Mutating a nanobody against a ketosteroid isomerase-like protein

The starting design is a nanobody that sits on a largely helical surface of an actinomycete ketosteroid isomerase-like protein, shown here by a sequence that may be a single domain. All structures and outcomes are computed, and none comes from experiment.

Target: MDVGDIEKTVRAVYEAFNTADGARLDELFADEVVMVVPGATAVSGTFEGKAAVFAAFALMGELTGGTTRAEITRILTDASGAVVIAVDHATRHGRDVMAGYADVFDIEDGRVRRLQVYPADPAAMADFWR

Starting nanobody: QVQLQESGGGLVMTGGSLRLSCAVSGRFYGDYLLAWFRQAPGKEREFVSGMTWLLGDTYSADSVKDRFTISRDKTKNTVYLQMNSLKPEDTAVYYCAARAAYDLRYIPPPEDFKYWGQGTQVTVSS

The predicted pose of the binder on its target:
């Protein structure tokens, strides 16, 4: 898969998440996807398969009242995946919050096979999901 | 936000059929469990049938699983409950409800559902 196709896939994931386009997310994720969100936050865990991943996304939406949005600041790609530098934004408990992170994607056949999150500041990420 | 509106209730004779609809407005992050509950006078709300919106997994109470079928039409943003071989004991207000589809090892109780419709009356007469 060339790197231009991988970048398009990765950008589509963020667009689908940010617009709550669940049907598009279903197309963009492999059935046996694994997502790893480290830490002890409400949305932390190892999520195996689409059902677990999409349940986590639904929880993220509920916890933020539908205000959660991921902003890409940089994408680095190779033939098998990407590293995305991003910032999450939301309104939580009456105030605006943000937390930076890297998302490491393994892409196979145009679908996310694995997504591992690396918080830039674990304390800020914990506060974001408090 | 998610808003739910039921329709299709009414009066039907024993042995008849009805199809309830639940129109879903709003946008869903991830997957949600869409479920039908019912409440007869003097009784607690009870689970009837549900399905996950994106992945299509279905769940039904044993008392109705041979007579009621849940389905969805994603293009119309609608969940349906087809009720066949209706009995007087099916008389109730039927509610559509929704919650995020997490931890579905067992059917969540009504208090775990965040979004509710207003209900539609189904009356089955002799």
């Amino acid at each position: 898969m060339d790197v231009g196709d991988i970048e398009k896939t990765v950008r589509a994931v963020y667009e689908a998440f940010n617009t709550a386009d669940g049907a598009r997310l279903d197309e963009l994720f492999a059935d046996e996807v694994v997502m790893v969100v480290p830490g002890a936050t409400a949305v932390s865990g190892t999520f195996e398969g689409k059902a677990a991943v999409f349940a986590a996304f639904a929880l993220m939406g509920e916890l933020t009242g539908g205000t959660t949005r991921a902003e890409i600041t940089r994408i680095l790609t190779d033939a098998s995946g990407a590293v995305v530098i991003a910032v999450d934004h939301a309104t939580r408990h009456g105030r605006d919050v943000m937390a930076g992170y890297a998302d490491v994607f393994d892409i196979e056949d145009g679908r996310v096979r694995r997504l591992q999150v690396y918080p830039a500041d674990p304390a800020a990420m914990a506060d974001f999901w408090r | 936000q998610v808003q739910l509106q039921e329709s299709g209730g009414g009066l039907v004779m024993t042995g008849g059929s009805l199809r309830l609809s639940c129109a879903v407005s709003g946008r869903f992050y991830g997957d949600y469990l869409l479920a039908w509950f019912r409440q007869a006078p003097g009784k607690e709300r009870e689970f009837v049938s549900g399905m996950t919106w994106l992945l299509g997994d279905t769940y039904s109470a044993d008392s109705v699983k041979d007579r009621f079928t849940i389905s969805r039409d994603k293009t119309k943003n609608t969940v349906y409950l087809q009720m066949n071989s209706l009995k007087p004991e099916d008389t109730a207000v039927y509610y559509c409800a929704a919650r995020a589809a997490y931890d579905l090892r067992y059917i969540p109780p009504p208090e775990d559902f965040k979004y509710w419709g207003q209900g539609t009356q189904v009356t089955v007469s002799s």

Numbering is sequential along each chain, with no antibody scheme applied. In CDR1, Arg27, Tyr29, Asp31 and Tyr32 meet the target between its Phe17 and Thr68. In CDR2, Leu54 and Leu55 both lie against target Phe54, while Ala100 in CDR3 rests on target Ala58. Mutations are always in the nanobody, and each mutant is compared with its parent, the best design so far.

The first mutant is p.Gly30Ala + p.Tyr102Gly. Gly30 in CDR1 grazes target Phe54, Phe57 and Ala58, and Tyr102 in CDR3 grazes target Ala55. Predicted binding is greatly reduced, and no reliable pose emerges. An added methyl may crowd position 30, or glycine may loosen CDR3; the pair cannot separate these explanations.

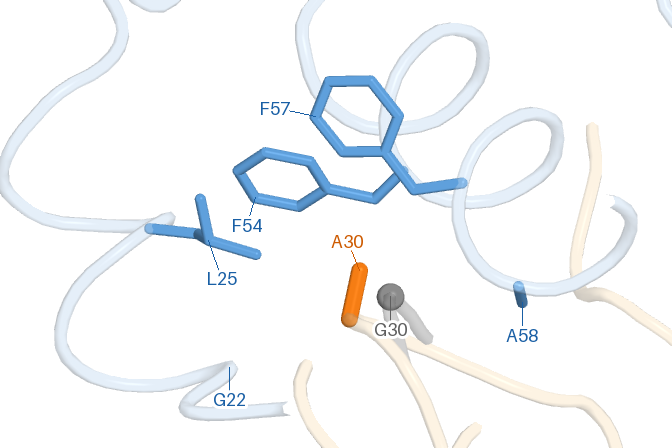
The p.Gly30Ala site near target Phe54, Phe57 and Ala58, with the old side chain gray, the new one orange and target residues blue. These views use one predicted model apiece and draw its polar contacts as dashes; the text goes by what most predictions agree on, which may be fewer bonds.

The mutation p.Arg99Val replaces a CDR3 residue with no lasting target contact. The mutant is superior by the score and becomes the parent. Valine makes no lasting contact either, so any benefit is probably indirect, perhaps through the shape of the loop.

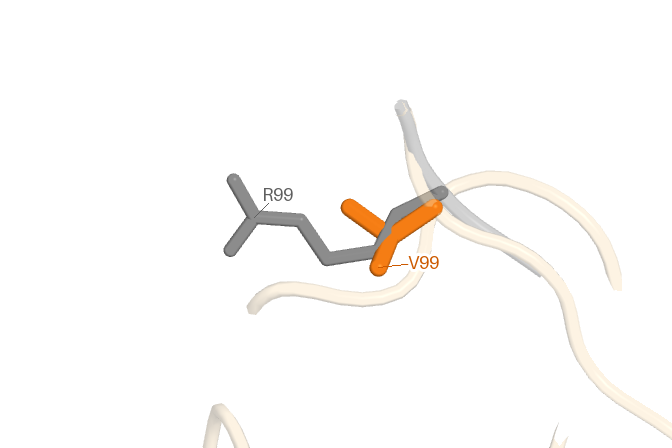
The p.Arg99Val site, with no target residue close enough to draw.

In p.Asp31Ile + p.Ala101Val, the original Asp31 shares a backbone hydrogen bond with target Phe54, and Ala101 brushes target Ala51 and Ala55. The pair is predicted to be strongly deleterious. The complex cannot be placed with confidence, possibly because one or both branched side chains fit poorly so near the helix.

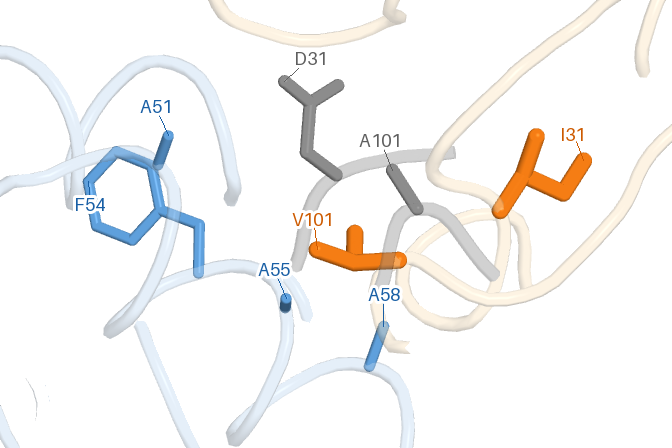
The p.Asp31Ile + p.Ala101Val mutant laid onto the parent's pose, near target Ala51, Phe54, Ala55 and Ala58.

Tyr115 in CDR3 lies against target Glu62 and hydrogen bonds to it. With p.Tyr115Val, the design is far inferior by the score. Valine keeps no steady contact, and Glu62 also loses its hydrogen bond from nanobody Tyr32 and its salt bridge with nanobody Lys114. The tyrosine probably supports this whole polar network.

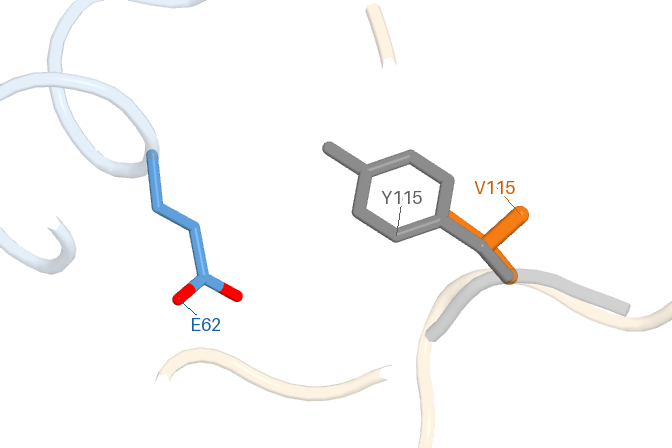
The p.Tyr115Val site beside target Glu62.

The mutation p.Tyr32Thr alters a residue that covers target Ala58 and Glu62 and hydrogen bonds to the latter. Predicted binding is sharply reduced, leaving the pose uncertain. Threonine retains a hydroxyl but probably lacks the reach and broad surface of the ring.

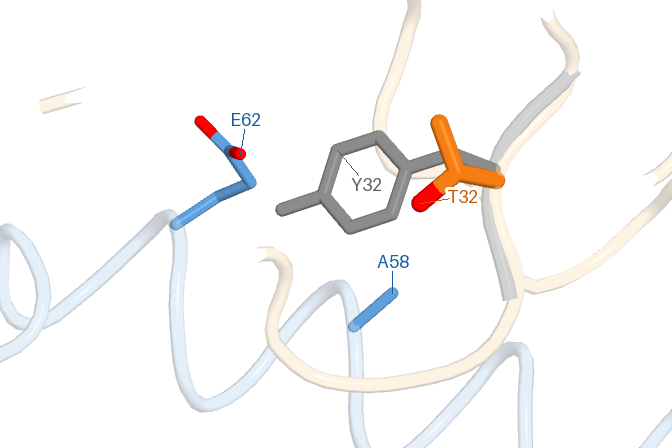
The p.Tyr32Thr mutant laid onto the parent's pose, near target Ala58 and Glu62.

Next comes p.Gly30Arg + p.Leu55Glu. Gly30 lightly meets target Phe54, Phe57 and Ala58, while Leu55 nestles against target Lys50, Ala51 and Phe54. This mutant is much inferior by the score and has no dependable pose. Both mutations bring charge to mostly nonpolar surface, and either could be responsible.

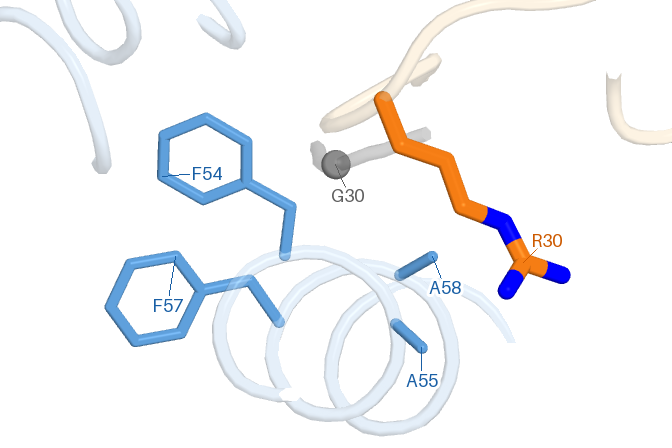
The p.Gly30Arg site near target Phe54, Ala55, Phe57 and Ala58.

On its own, p.Gly30Leu puts a hydrophobic side chain where glycine skims the same three target residues. It is predicted to be highly deleterious, and the model finds no convincing placement. All three mutants that replace Gly30 fare badly, suggesting that there is no room here or that the loop needs glycine's backbone freedom.

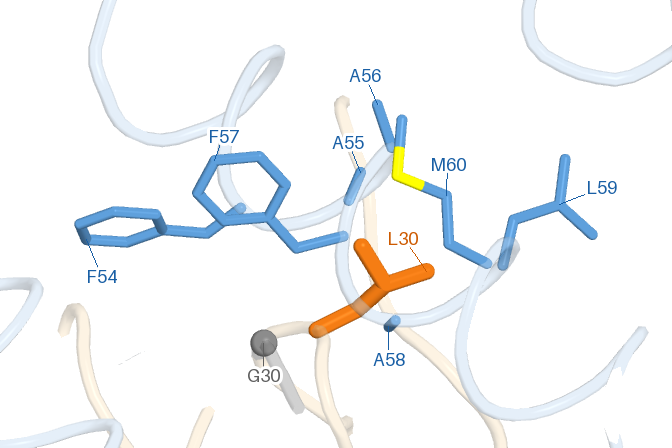
The p.Gly30Leu mutant laid onto the parent's pose, near target Phe54, Phe57 and Ala58.

The mutation p.Tyr29Arg replaces a ring that contacts target Phe17, Ala20, Gly61, Gly66 and Thr68 and hydrogen bonds to the Gly66 backbone. Predicted binding is essentially unchanged, so the parent stays. Arginine lies against target Phe17, Gly61 and Thr68, bonds to the backbone of Phe17, Gly66 and Thr68, and has a main-chain bond with Ala58. Its length and hydrogen-bond donors apparently substitute for those of tyrosine.

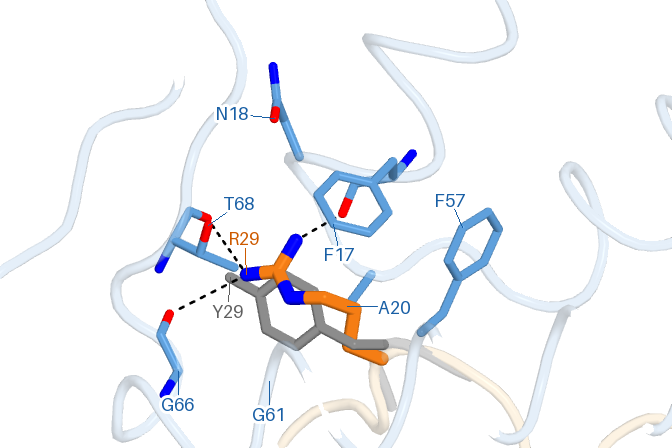
The p.Tyr29Arg site among target Phe17, Gly61, Gly66 and Thr68.

In p.Leu55Val + p.Tyr115Leu, one mutation shortens the residue on target Lys50, Ala51 and Phe54, and the other removes a hydroxyl bonded to target Glu62. The result is far inferior by the score, with an unresolved pose. Losing Tyr115 may suffice, given the earlier valine there, so the effect of Val55 is unknown.

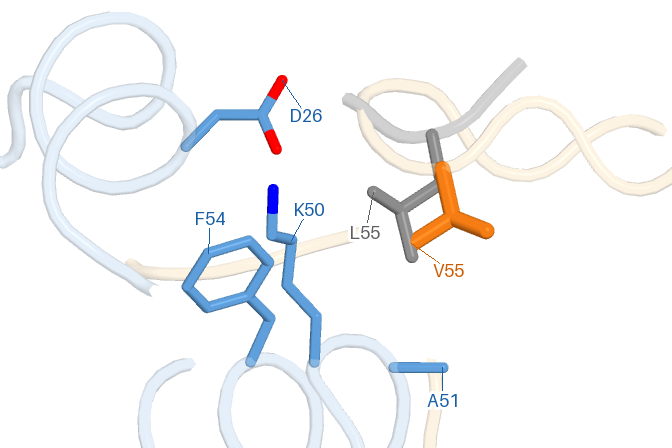
The p.Leu55Val site near target Lys50, Ala51 and Phe54.

The mutant p.Phe28Leu + p.Tyr102Val trims two aromatics. Phe28 brushes target Ala20, Asp21 and Gly22, and in this parent Tyr102 rests on target Ala55. Predicted binding is improved, and both mutations are carried forward. Leu28 only grazes target Ala20, Val102 only grazes target Ala55, and nanobody Arg27 no longer rests on Ala20. These lighter contacts do not explain the gain, nor can either mutation be singled out.

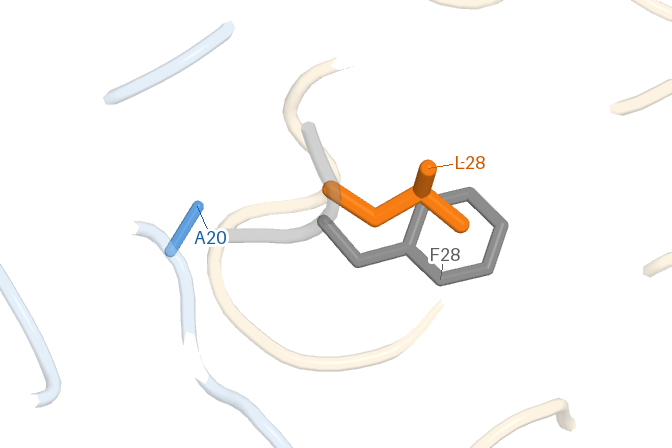
The p.Phe28Leu site beside target Ala20.

With p.Tyr29Met + p.Leu54Ala, the changes fall on the tyrosine now bonded to the backbone of target Gly66 and Thr68, and on the leucine lying against target Gly22 and Phe54. The combination is predicted to be strongly deleterious. Met29 touches target Phe17, Gly61 and Thr68 without hydrogen bonds, and Ala54 reaches only target Gly22. Nanobody Ala100 leaves target Ala58, although Arg27 and Lys74 gain contacts with target Ala20 and Ala23. Lost bonds and lost nonpolar contact may both contribute.

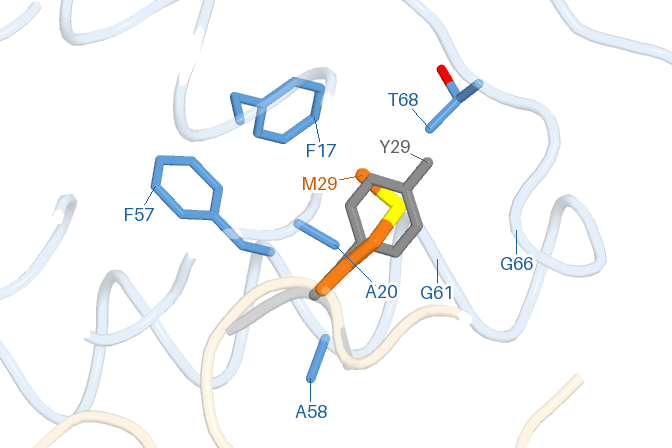
The p.Tyr29Met site among target Phe17, Gly61, Gly66 and Thr68.

The pair p.Tyr29Gly + p.Ala101Met removes the ring lodged between target Phe17 and Thr68 and lengthens a residue that skims target Ala55. Predicted binding is greatly reduced, and no trustworthy pose remains. Emptying the tyrosine's site is a plausible cause, though methionine may also crowd the helix.

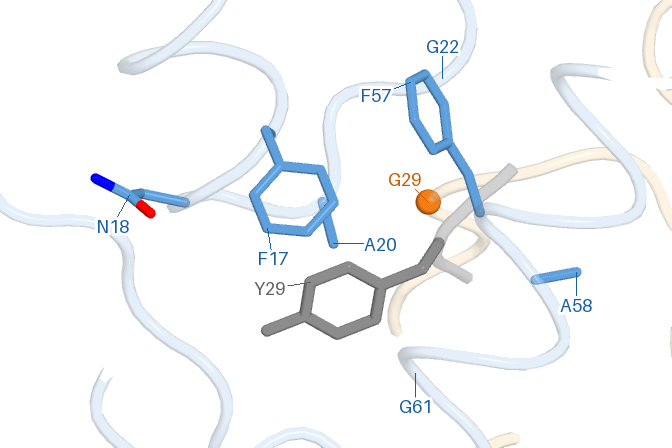
The p.Tyr29Gly site near target Phe17, Ala20, Phe57 and Gly61.

Ala100 sits on target Ala58, and p.Ala100Asp gives it a carboxylate. By the score this mutant is far inferior, and its placement is unreliable. The charge probably suits neither the nonpolar surface of target Ala58 and Leu59 nor the nearby acidic Glu62.

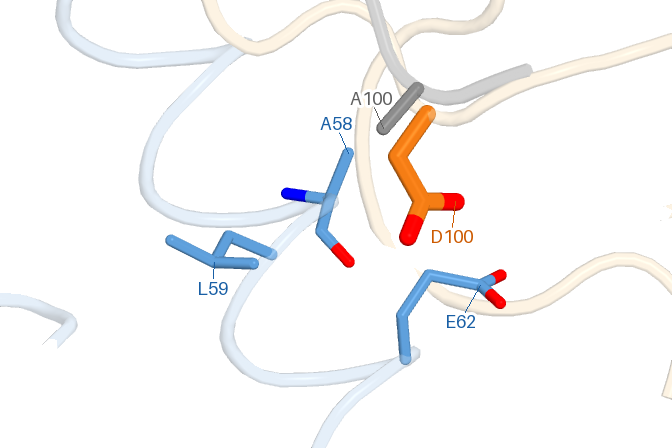
The p.Ala100Asp mutant laid onto the parent's pose, near target Ala58, Leu59 and Glu62.

The mutation p.Leu55Gly strips away the side chain on target Lys50, Ala51 and Phe54. It is predicted to be deleterious, though less severely than the other losses. Glycine holds no lasting contact, and nanobody Ala100 leaves target Ala58. Nanobody Lys74 gains a salt bridge with target Asp26 and Arg27 regains target Ala20, but these apparently cannot replace the leucine's hydrophobic packing.

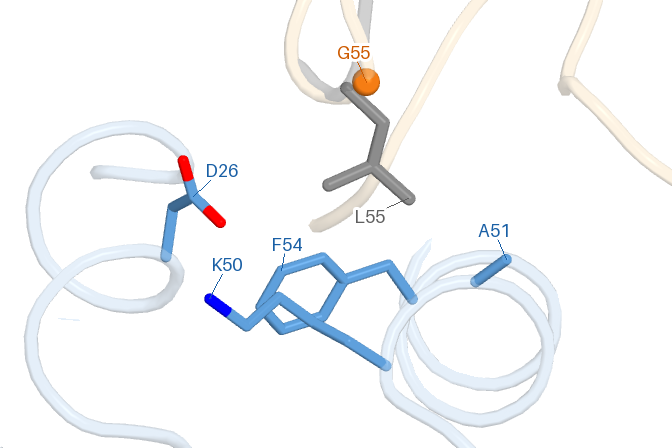
The p.Leu55Gly site near target Asp26, Lys50, Ala51 and Phe54.

In p.Tyr29Ser + p.Leu54Ile, the tyrosine bonded to the target's Gly66 and Thr68 backbone shrinks, and the leucine on target Gly22 and Phe54 becomes its isomer. Predicted binding is much reduced. Ser29 merely brushes target Ala20, Phe57, Ala58 and Gly61, whereas Ile54 keeps the leucine's contacts and adds target Asp26. Serine is the likelier cause, since its hydroxyl cannot reach as far.

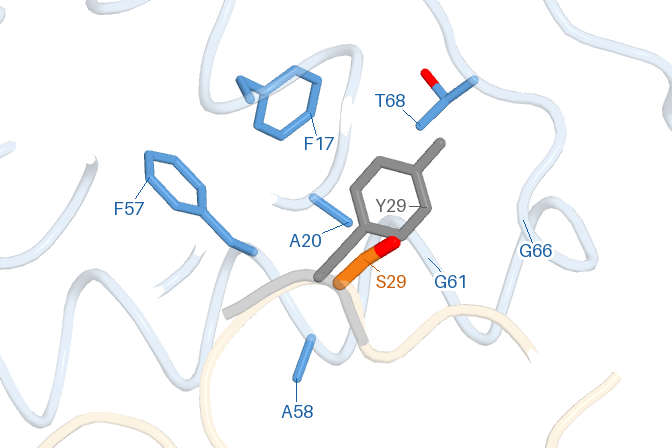
The p.Tyr29Ser site near target Ala20, Phe57, Ala58 and Gly61.

The mutant p.Leu54Ile + p.Ala100Pro alters the leucine on target Gly22 and Phe54 and the alanine on target Ala58. It is superior by the score, and both mutations are kept. Ile54 again adds target Asp26, and Pro100 covers target Ala58 and Leu59. Nanobody Val102 also reaches Leu59, and Arg27 returns to target Ala20. Broader packing and a stiffer CDR3 may both help, but neither mutation is tested alone.

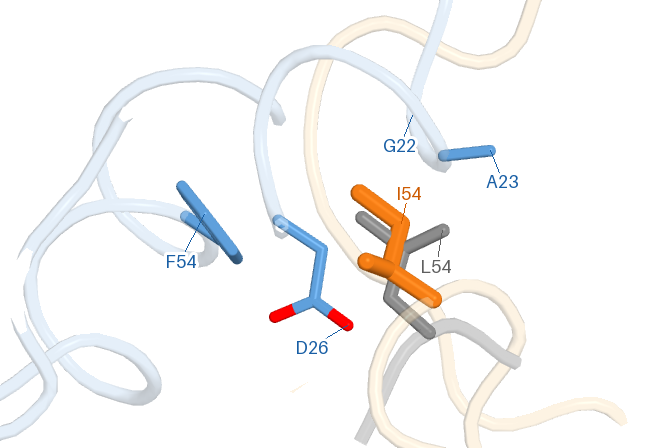
The p.Leu54Ile site among target Gly22, Ala23, Asp26 and Phe54.

The best design is therefore p.Phe28Leu + p.Leu54Ile + p.Arg99Val + p.Ala100Pro + p.Tyr102Val. It is far superior to the start by the score, and its interface is predicted with confidence.

Final nanobody: QVQLQESGGGLVMTGGSLRLSCAVSGRLYGDYLLAWFRQAPGKEREFVSGMTWILGDTYSADSVKDRFTISRDKTKNTVYLQMNSLKPEDTAVYYCAAVPAVDLRYIPPPEDFKYWGQGTQVTVSS

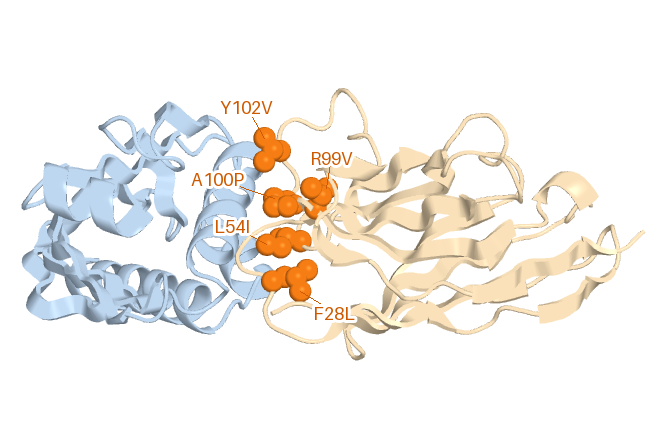
The final complex, with the target pale blue, the nanobody pale orange and side chains that differ from the start shown as orange spheres.

For this target, the predictions favor a long side chain at nanobody position 29 that lies against target Phe17 and Gly61 and donates hydrogen bonds to the backbone around Gly66 and Thr68. Tyrosine and arginine both serve. They favor glycine at position 30, and Tyr32 and Tyr115 together with Lys114 around target Glu62. Asp31, with its backbone bond to target Phe54, is retained but never tested alone.

The nonpolar helical face is predicted to suit aliphatic residues: nanobody Ile54 and Leu55 around target Phe54, and compact Pro100 and Val102 at target Ala58 and Leu59. Val99 and, as part of a pair, Leu28 are also favored despite little or no contact. The predictions argue against bulk at position 30, a negative charge at 100, removing the side chain at 55, and shortening the tyrosines at 29, 32 and 115.